# Shaping an antibody Fv against an FtsK gamma domain

The target was an FtsK gamma domain-containing protein from the Telluria group.

Target sequence: MISVAEIAAAIEFVRGLRVAHGALLACPVSRLQVRFRLGYQHACRLAAALEAQGFWEIVVTPSGLRGARLK

Starting Fv, with heavy chain (HC) and light chain (LC) each numbered sequentially: VH: QVQLQESGPGLVKPSETLSLTCTVSGGSVGRGVWSWVRQPPGKGLEWIGYIIAGVVTSYNPSLKSRLTISVDMSKSQFSLTLSSATAADTAVYYCARLTVTGDIVGFDYWGQGTLVTVSS VL: DIVMTQSPLSLPVTPGEPASISCRSSQSVLSSNGDSFLAWYLQKPGQSPQLLIYLASNRLSGVPDRFSGSGSGTDFTLKISRVEAEDVGVYYCMQSYYNPLTFGQGTRLEIK

This is the structural model for those sequences.
Amino acid sequence: MISVAEIAAAIEFVRGLRVAHGALLACPVSRLQVRFRLGYQHACRLAAALEAQGFWEIVVTPSGLRGARLK
Amino acid sequence: QVQLQESGPGLVKPSETLSLTCTVSGGSVGRGVWSWVRQPPGKGLEWIGYIIAGVVTSYNPSLKSRLTISVDMSKSQFSLTLSSATAADTAVYYCARLTVTGDIVGFDYWGQGTLVTVSS
Amino acid sequence: DIVMTQSPLSLPVTPGEPASISCRSSQSVLSSNGDSFLAWYLQKPGQSPQLLIYLASNRLSGVPDRFSGSGSGTDFTLKISRVEAEDVGVYYCMQSYYNPLTFGQGTRLEIK
Repeated sequence: MISVAEIAAAIEFVRGLRVAHGALLACPVSRLQVRFRLGYQHACRLAAALEAQGFWEIVVTPSGLRGARLK
Repeated sequence: QVQLQESGPGLVKPSETLSLTCTVSGGSVGRGVWSWVRQPPGKGLEWIGYIIAGVVTSYNPSLKSRLTISVDMSKSQFSLTLSSATAADTAVYYCARLTVTGDIVGFDYWGQGTLVTVSS
Repeated sequence: DIVMTQSPLSLPVTPGEPASISCRSSQSVLSSNGDSFLAWYLQKPGQSPQLLIYLASNRLSGVPDRFSGSGSGTDFTLKISRVEAEDVGVYYCMQSYYNPLTFGQGTRLEIK
């Protein structure tokens, strides 16, 4: 399932993305999949865990693409 | 800040279901990682499991076949059920918040604990 | 499952003197980022556990600076530079790198 270590690693990764890209991040689930070599459902669960910890908010743009507002 | 309080029956008969509820105040139960930890009398701590975002669970394999953790958003509660209780399930049960941020990794808020005795 | 082994299991200490508690994990809890997923808790008599140290060496806000954690990978130490009466209780280490999360068996600190 989702471990503490996975959540922590994802937070560090996204902090690096915030520095590089600012507070609005495109393709948050895909970025987790590529970084951690995850299947789609696992990456969605990890993204939800980050949201549950208050780290980001998953949003849908008018074009239907997913983004994340980093906190 | 966040406060946690356990509730439920203190006595459970063998083979019946042990059921506890944790009421969360000062925060949203739909946000965070909410955990159960137990401590048999005079013994150490055992992690039971946690629930993330009200839907993603992780259970201790030793208990997984009997264990359910769930969230009730309307009551600001998360709950534990452990079916087919035995004397080995006698313990003080704690609910706790697991925090994983860049600054903290650990159980930073705990309920006061409630003793559950499994006995005839 | 990762076994966490504490020593000593009982630690009588004279007030004002130092105390040291060891915790060893059966496998490394060190991440690729260099963080060891090891926490220390104190359970005072009749109370719930409270977090003292996380990621091996970081004190939680409000924890006195006489508490310090050290170590990496598999070998960890909690030190109290000068023990006070309020420090009495059972100390637990916990690893959170692997699920299931596992605690050490506890070290009971008592005043002589």

Every structure and binding effect here was computed from a model of the interface, and none was measured.

## The rim near A52 and the contact with V4

We began with HC G32I, in CDR-H1, where the glycine made a backbone-to-backbone hydrogen bond with target A52. The status of this swap was predicted affinity far below that of the starting Fv, our working design. No reliable pose emerged. Glycine permits close approaches and unusual backbone angles, and a branched side chain may have interfered with either.

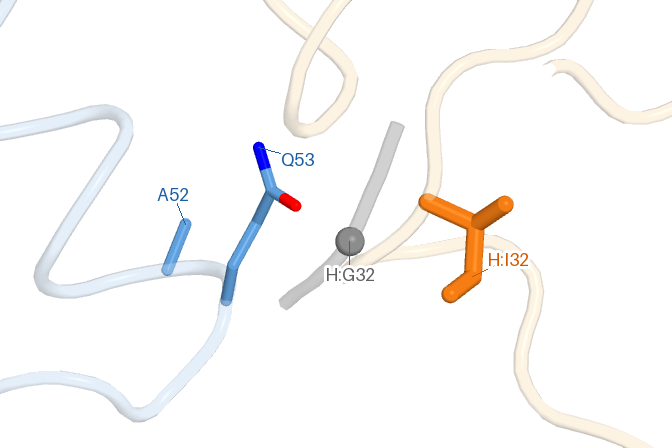
HC G32I near target A52 and Q53, with the old side chain gray, the new one orange and target residues blue. Dashes in these pictures mark polar contacts in a single prediction; the text follows the consensus of the predictions, so the two can differ.

Next came LC S96G, at a CDR-L3 serine that rested against target V4. What it produced was much weaker predicted binding. The model could not place the Fv with confidence, perhaps because even this small side chain helped to seat V4 or steady the loop.

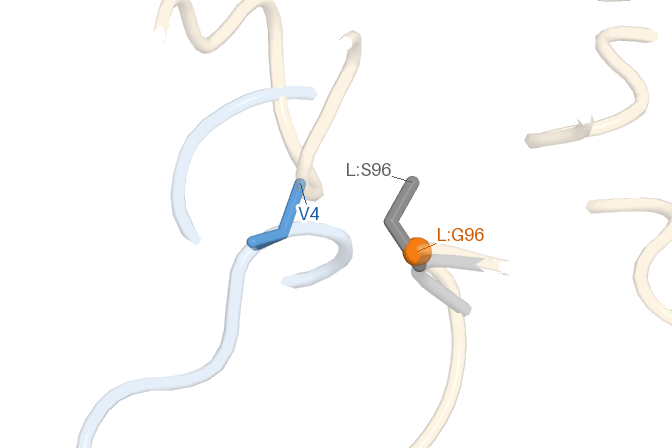
LC S96G, overlaid on the earlier pose, beside target V4.

HC G32E returned to the glycine bonded to target A52. With glutamate in place, binding was predicted to be far weaker than for the working design. Again there was no dependable pose, so a flexible, charged side chain seemed no more welcome than a greasy one.

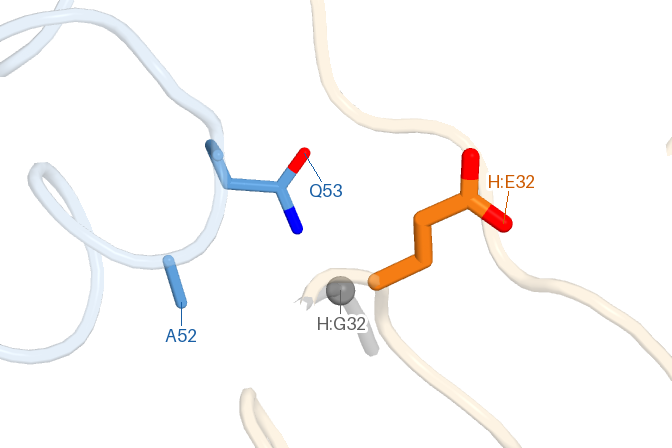
HC G32E beside target A52 and Q53.

HC G32W put a large aromatic ring at that same contact with A52. Predicted affinity diminished. The bond to A52 survived, but HC V100 lost its backbone hydrogen bond to target Q53. Tryptophan cost less than isoleucine or glutamate, so size alone could not explain this position; more likely the loop depended on glycine's backbone freedom.

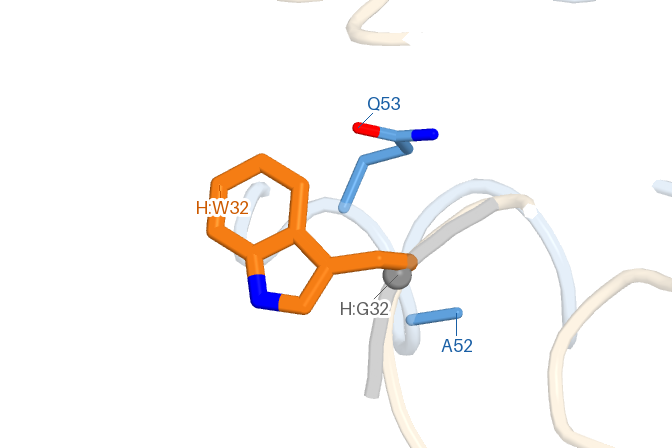
HC G32W beside target A52 and Q53.

The next step was HC R31Q+T99Y. The arginine, in CDR-H1, sat near the like charge of target K71, and the threonine, in CDR-H3, grazed target Q53. What the pair produced was a steep fall in predicted binding. With no trustworthy pose, we could not tell which swap was responsible, only that any relief of repulsion had not been enough.

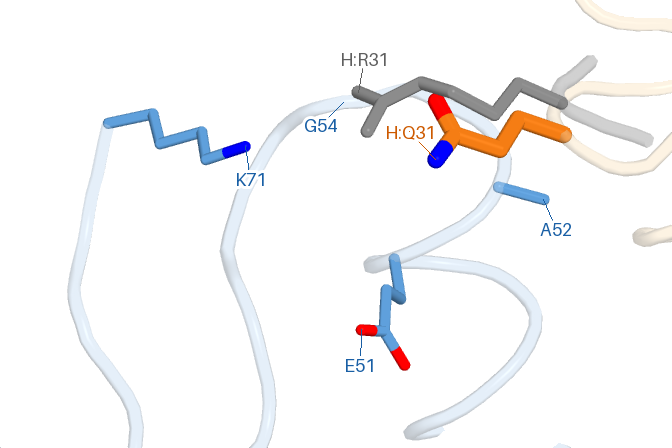
HC R31Q, overlaid on the earlier pose, near target A52, G54 and K71.

## CDR-H3 beside I11 and R15

HC T101D replaced a CDR-H3 threonine that only brushed target I11 and R15. With it in place, predicted binding was stronger, and this became the working design. The backbone of D101 hydrogen-bonded to R15, HC G32 traded its bond with A52 for one with Q53, and HC V55 settled against target A48 and A49. HC R31 was no longer close to K71, though HC I52 lost touch with target I2. An acid near an arginine made chemical sense, but no salt bridge appeared, so the gain may have come from this wider reseating.

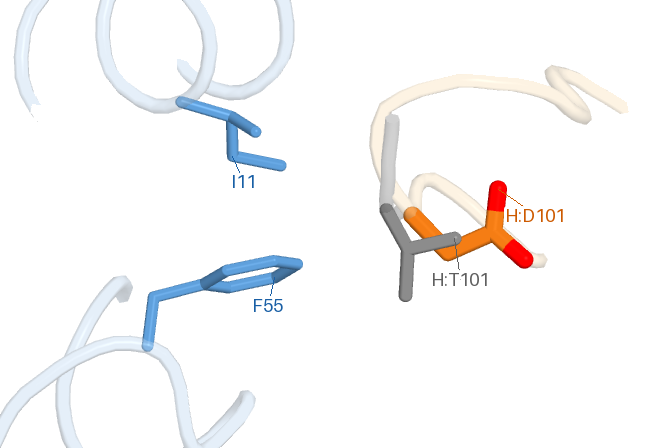
HC T101D near target I11 and F55.

Then came HC G102I+LC S96R. The glycine lay at the edge of target I11 and R15, and the serine touched V4. Their status was sharply diminished predicted affinity. No convincing complex formed in the model. Both swaps added bulk in place of a small residue, and either might have crowded the interface.

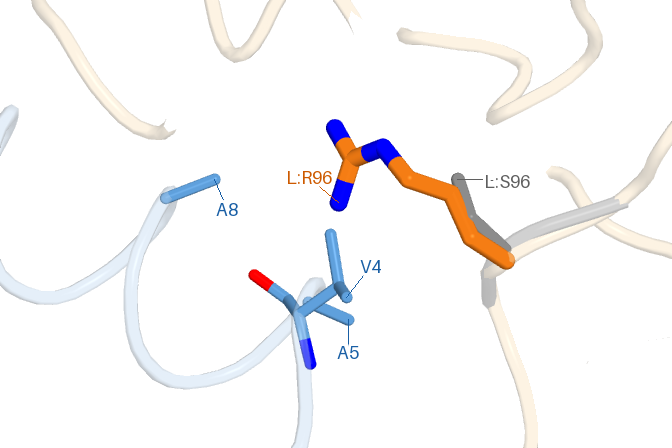
LC S96R, overlaid on the earlier pose, near target V4, A5 and A8.

HC G102D changed only that glycine beside I11 and R15. What it produced was weaker predicted binding. The aspartate did form a salt bridge with R15, but the backbone bonds from HC D101 to R15 and HC G32 to Q53 vanished, as did packing between HC L98 and target V4. One attractive charge pair apparently could not pay for a disturbed loop.

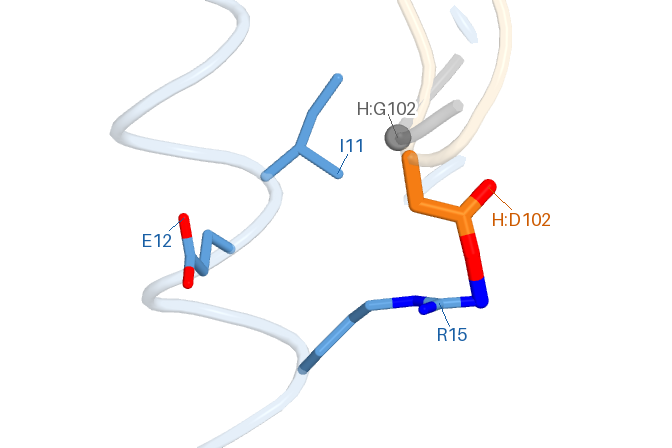
HC G102D near target I11, E12 and R15.

HC G102L offered I11 and R15 a hydrophobic side chain at the same spot. With leucine in place, modelled binding was far weaker. It leaned on R15, yet the same two backbone bonds disappeared, and HC V55 left target A49. Similar damage from such different residues suggested that the loop's shape relied on glycine.

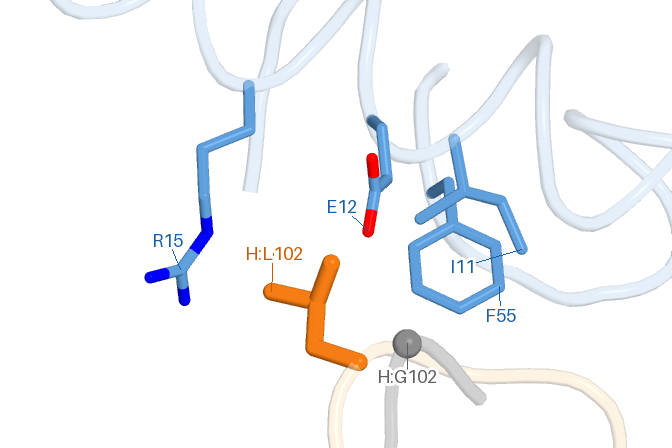
HC G102L near target I11, R15 and F55.

## CDR-H2 and the N-terminal end of the target

HC V55M lengthened a CDR-H2 valine that lay against R45, A48 and A49 on a target helix. Predicted affinity fell relative to the working design. Methionine kept only a glancing contact with A48, and HC G32 lost its bond to Q53. A compact side chain probably fitted this alanine-rich surface better than a long, flexible one.

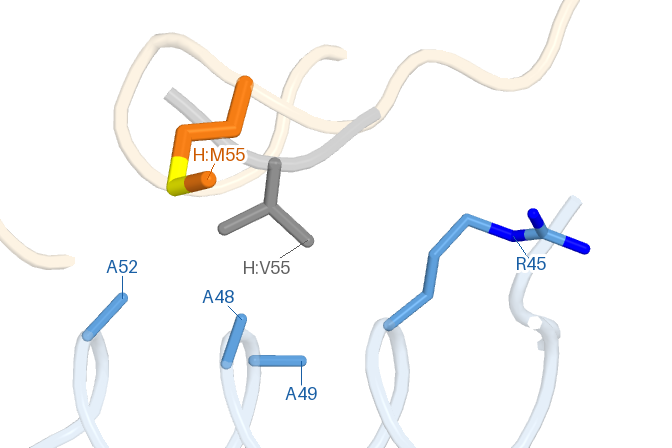
HC V55M near target R45, A48 and A49.

Next door, HC V56D replaced a valine that touched target I2. What this swap produced was tighter predicted binding, and it joined HC T101D in the working design. The aspartate contacted both M1 and I2 and hydrogen-bonded to the backbone of I2, while LC N99 lost contact with M1. The likely benefit was a partner for exposed backbone, something valine's side chain could not supply.

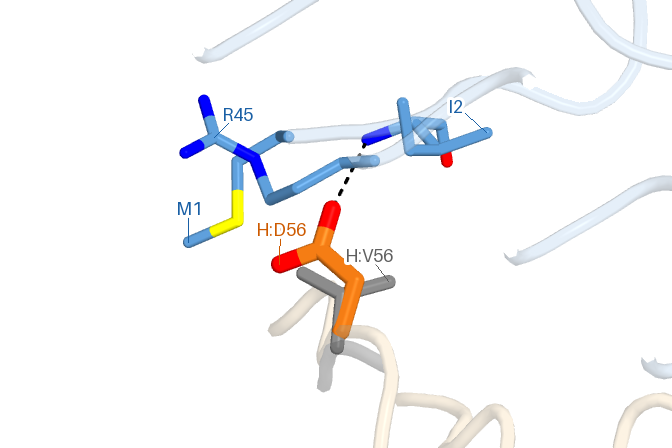
HC V56D near target M1, I2 and R45.

## Around the helix carrying A8 and E12

LC N33Y changed a CDR-L1 asparagine that just reached target E12. With tyrosine in place, predicted binding was about the same, so we kept the asparagine. The tyrosine lay against target A9 and E12 and hydrogen-bonded to the backbone of A9. Why these extra contacts brought no gain was unclear.

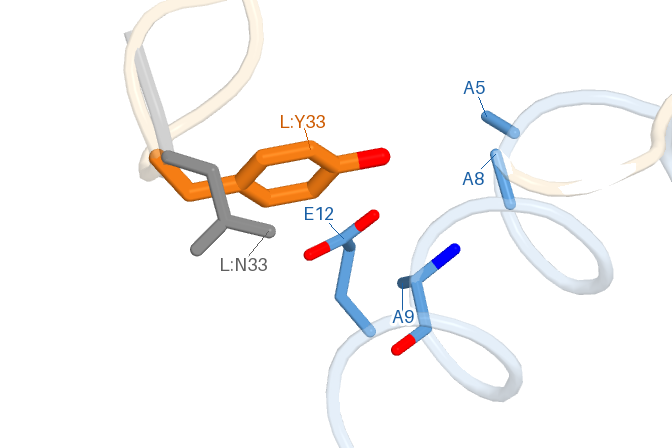
LC N33Y near target A8, A9 and E12.

HC G32T+V100W followed. In the working design, the glycine lightly touched target A52 and Q53, while the CDR-H3 valine nestled against I7 and A8 and bonded through its backbone to Q53. The pair's status was greatly diminished predicted affinity. No credible pose was found. Tryptophan may have overfilled the valine's site, but losing this glycine had already proved costly by itself.

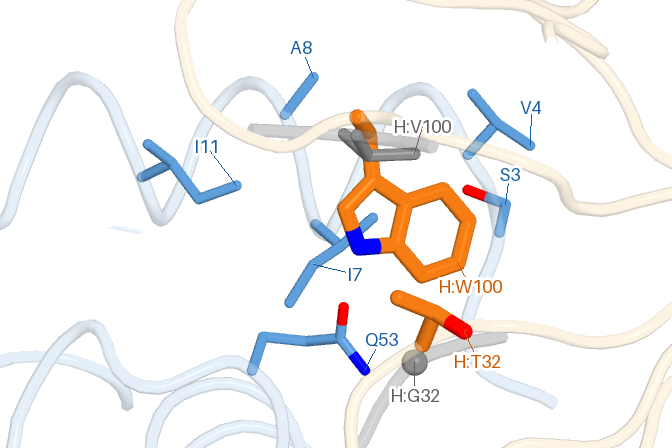
HC V100W and G32T near target V4, I7, A8 and Q53.

## The contacts with I2, I7 and Q53

HC V55Y+D56M altered two neighbors: the valine on target R45, A48 and A49, and the aspartate holding M1 and I2. What they produced was much weaker predicted binding. The pose was too uncertain to read. Crowding at the helix and loss of the hydrogen bond to I2 were both plausible causes.

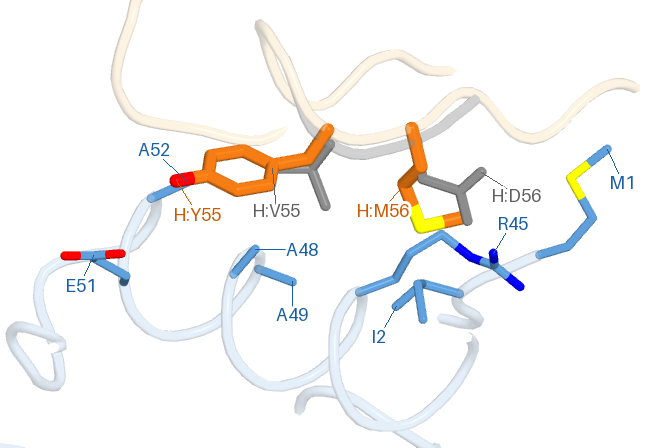
HC V55Y and D56M, overlaid on the earlier pose, near target I2, R45, A48 and A49.

HC Y50T shortened a CDR-H2 tyrosine that touched target V4 and hydrogen-bonded to the backbone of I2. With threonine in place, predicted binding was far weaker. The model settled on no reliable arrangement. Threonine kept a hydroxyl, but presumably lacked both the reach to deliver it and the ring to cover V4.

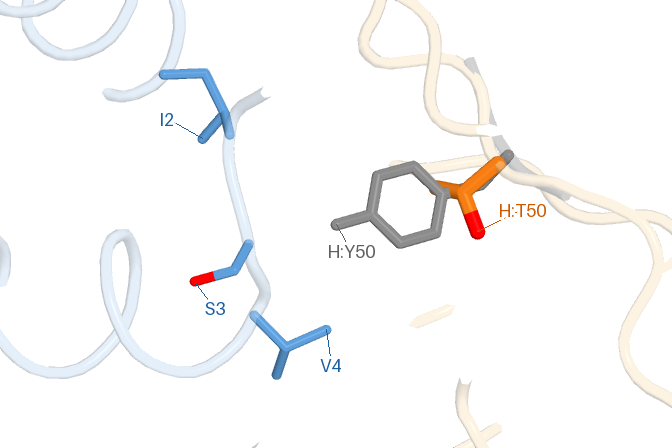
HC Y50T, overlaid on the earlier pose, near target I2, S3 and V4.

HC V100L added one carbon to the valine that met target I7, A8 and Q53. Predicted affinity diminished. Leucine kept I7 but lost A8 and the backbone bond to Q53, and a new contact between HC S58 and target M1 did not compensate. The site seemed to select for shape as well as hydrophobicity.

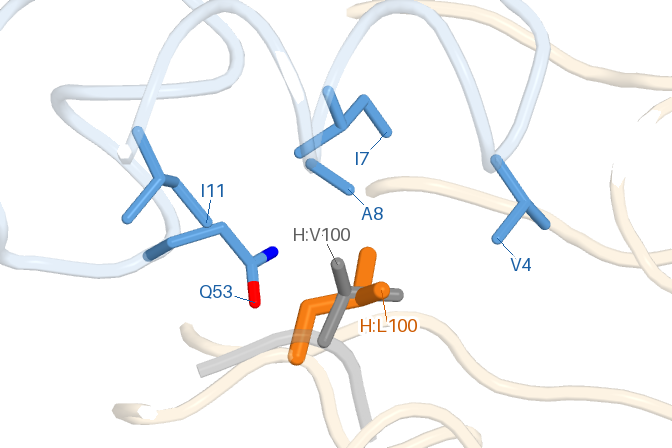
HC V100L near target I7, A8 and Q53.

HC D56W replaced the aspartate that contacted target M1 and bonded to I2. What it produced was a large drop in predicted binding. The Fv adopted a different pose, with the tryptophan against target I11 and Q53. The ring probably could not fit where the small polar group had been.

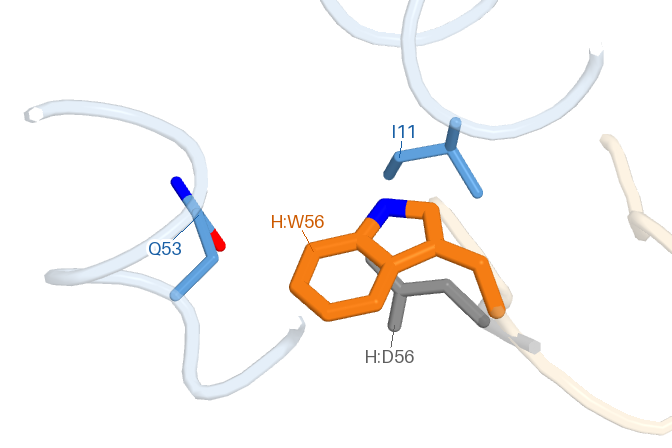
HC D56W near target I11 and Q53, with the old binder overlaid on the new pose.

HC S58N+D101L changed a CDR-H2 serine that skimmed target M1 and the aspartate, by then only loosely touching I11 and R15. With both in place, predicted binding was stronger, and they entered the working design. N58 pressed against M1 and hydrogen-bonded to the backbone of I2, while L101 lay against target Q53 and F55. HC I52 regained I2, and HC L98 made a backbone bond to Q53. Lost were the backbone bond from HC G102 to R15 and the contacts of HC V55 with A49 and LC F37 with A5. Either swap could have driven the gain, but an acid at 101 was evidently dispensable.

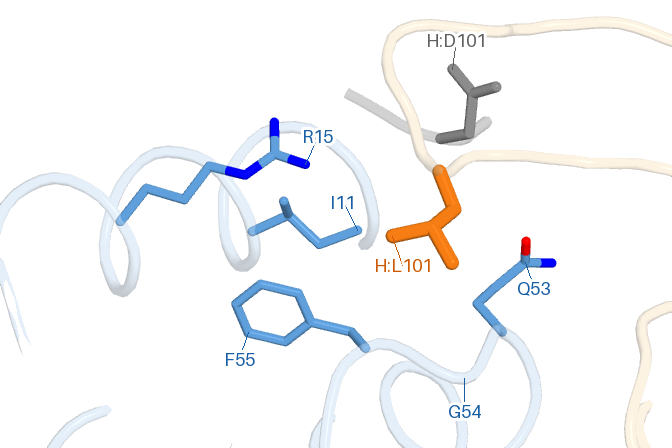
HC D101L near target R15, Q53 and F55.

## The whole interface

The best design overall carried HC V56D+S58N+T101L relative to the start. It had a confidently modelled interface and far stronger predicted binding than the starting Fv.

Its sequence: VH: QVQLQESGPGLVKPSETLSLTCTVSGGSVGRGVWSWVRQPPGKGLEWIGYIIAGVDTNYNPSLKSRLTISVDMSKSQFSLTLSSATAADTAVYYCARLTVLGDIVGFDYWGQGTLVTVSS VL: DIVMTQSPLSLPVTPGEPASISCRSSQSVLSSNGDSFLAWYLQKPGQSPQLLIYLASNRLSGVPDRFSGSGSGTDFTLKISRVEAEDVGVYYCMQSYYNPLTFGQGTRLEIK

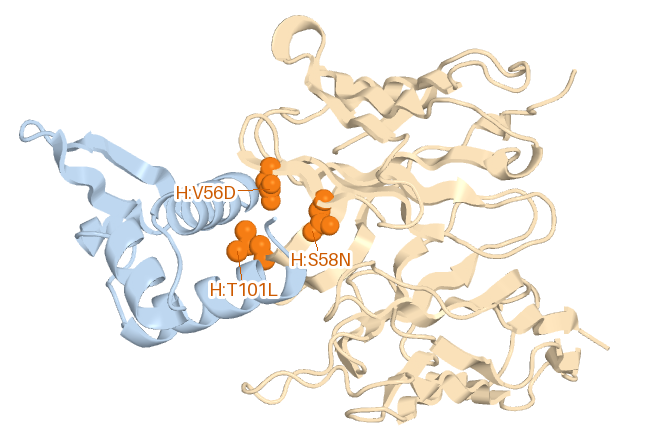
The final complex, with the target pale blue, the binder pale orange and side chains that differ from the start as orange spheres.

So what did this target want? The predictions favored polar side chains gathered around the backbone of target I2: a long-reaching tyrosine at HC 50, aspartate at HC 56 and asparagine at HC 58. On the helices they favored compact valines, at HC 100 against V4, I7 and A8, and at HC 55 against R45 and A48. Serine at LC 96 was preferred beside V4, with LC F37 and Y97 supplying aromatic contacts along the same helix, although those two were never varied.

Target Q53 was held by the backbones of HC L98 and V100, with leucine at HC 101 covering Q53 and F55. That leucine and the asparagine at HC 58 were supported only as a pair. The predictions also favored keeping glycine at HC 32 and HC 102.

They argued against replacing those glycines, enlarging the valines, trimming HC Y50 or LC S96, and putting a bulky ring at HC 56. Nor did they reward contacts for their own sake: a salt bridge from HC 102 to R15 came with weaker predicted binding, and extra packing near E12 left it about the same.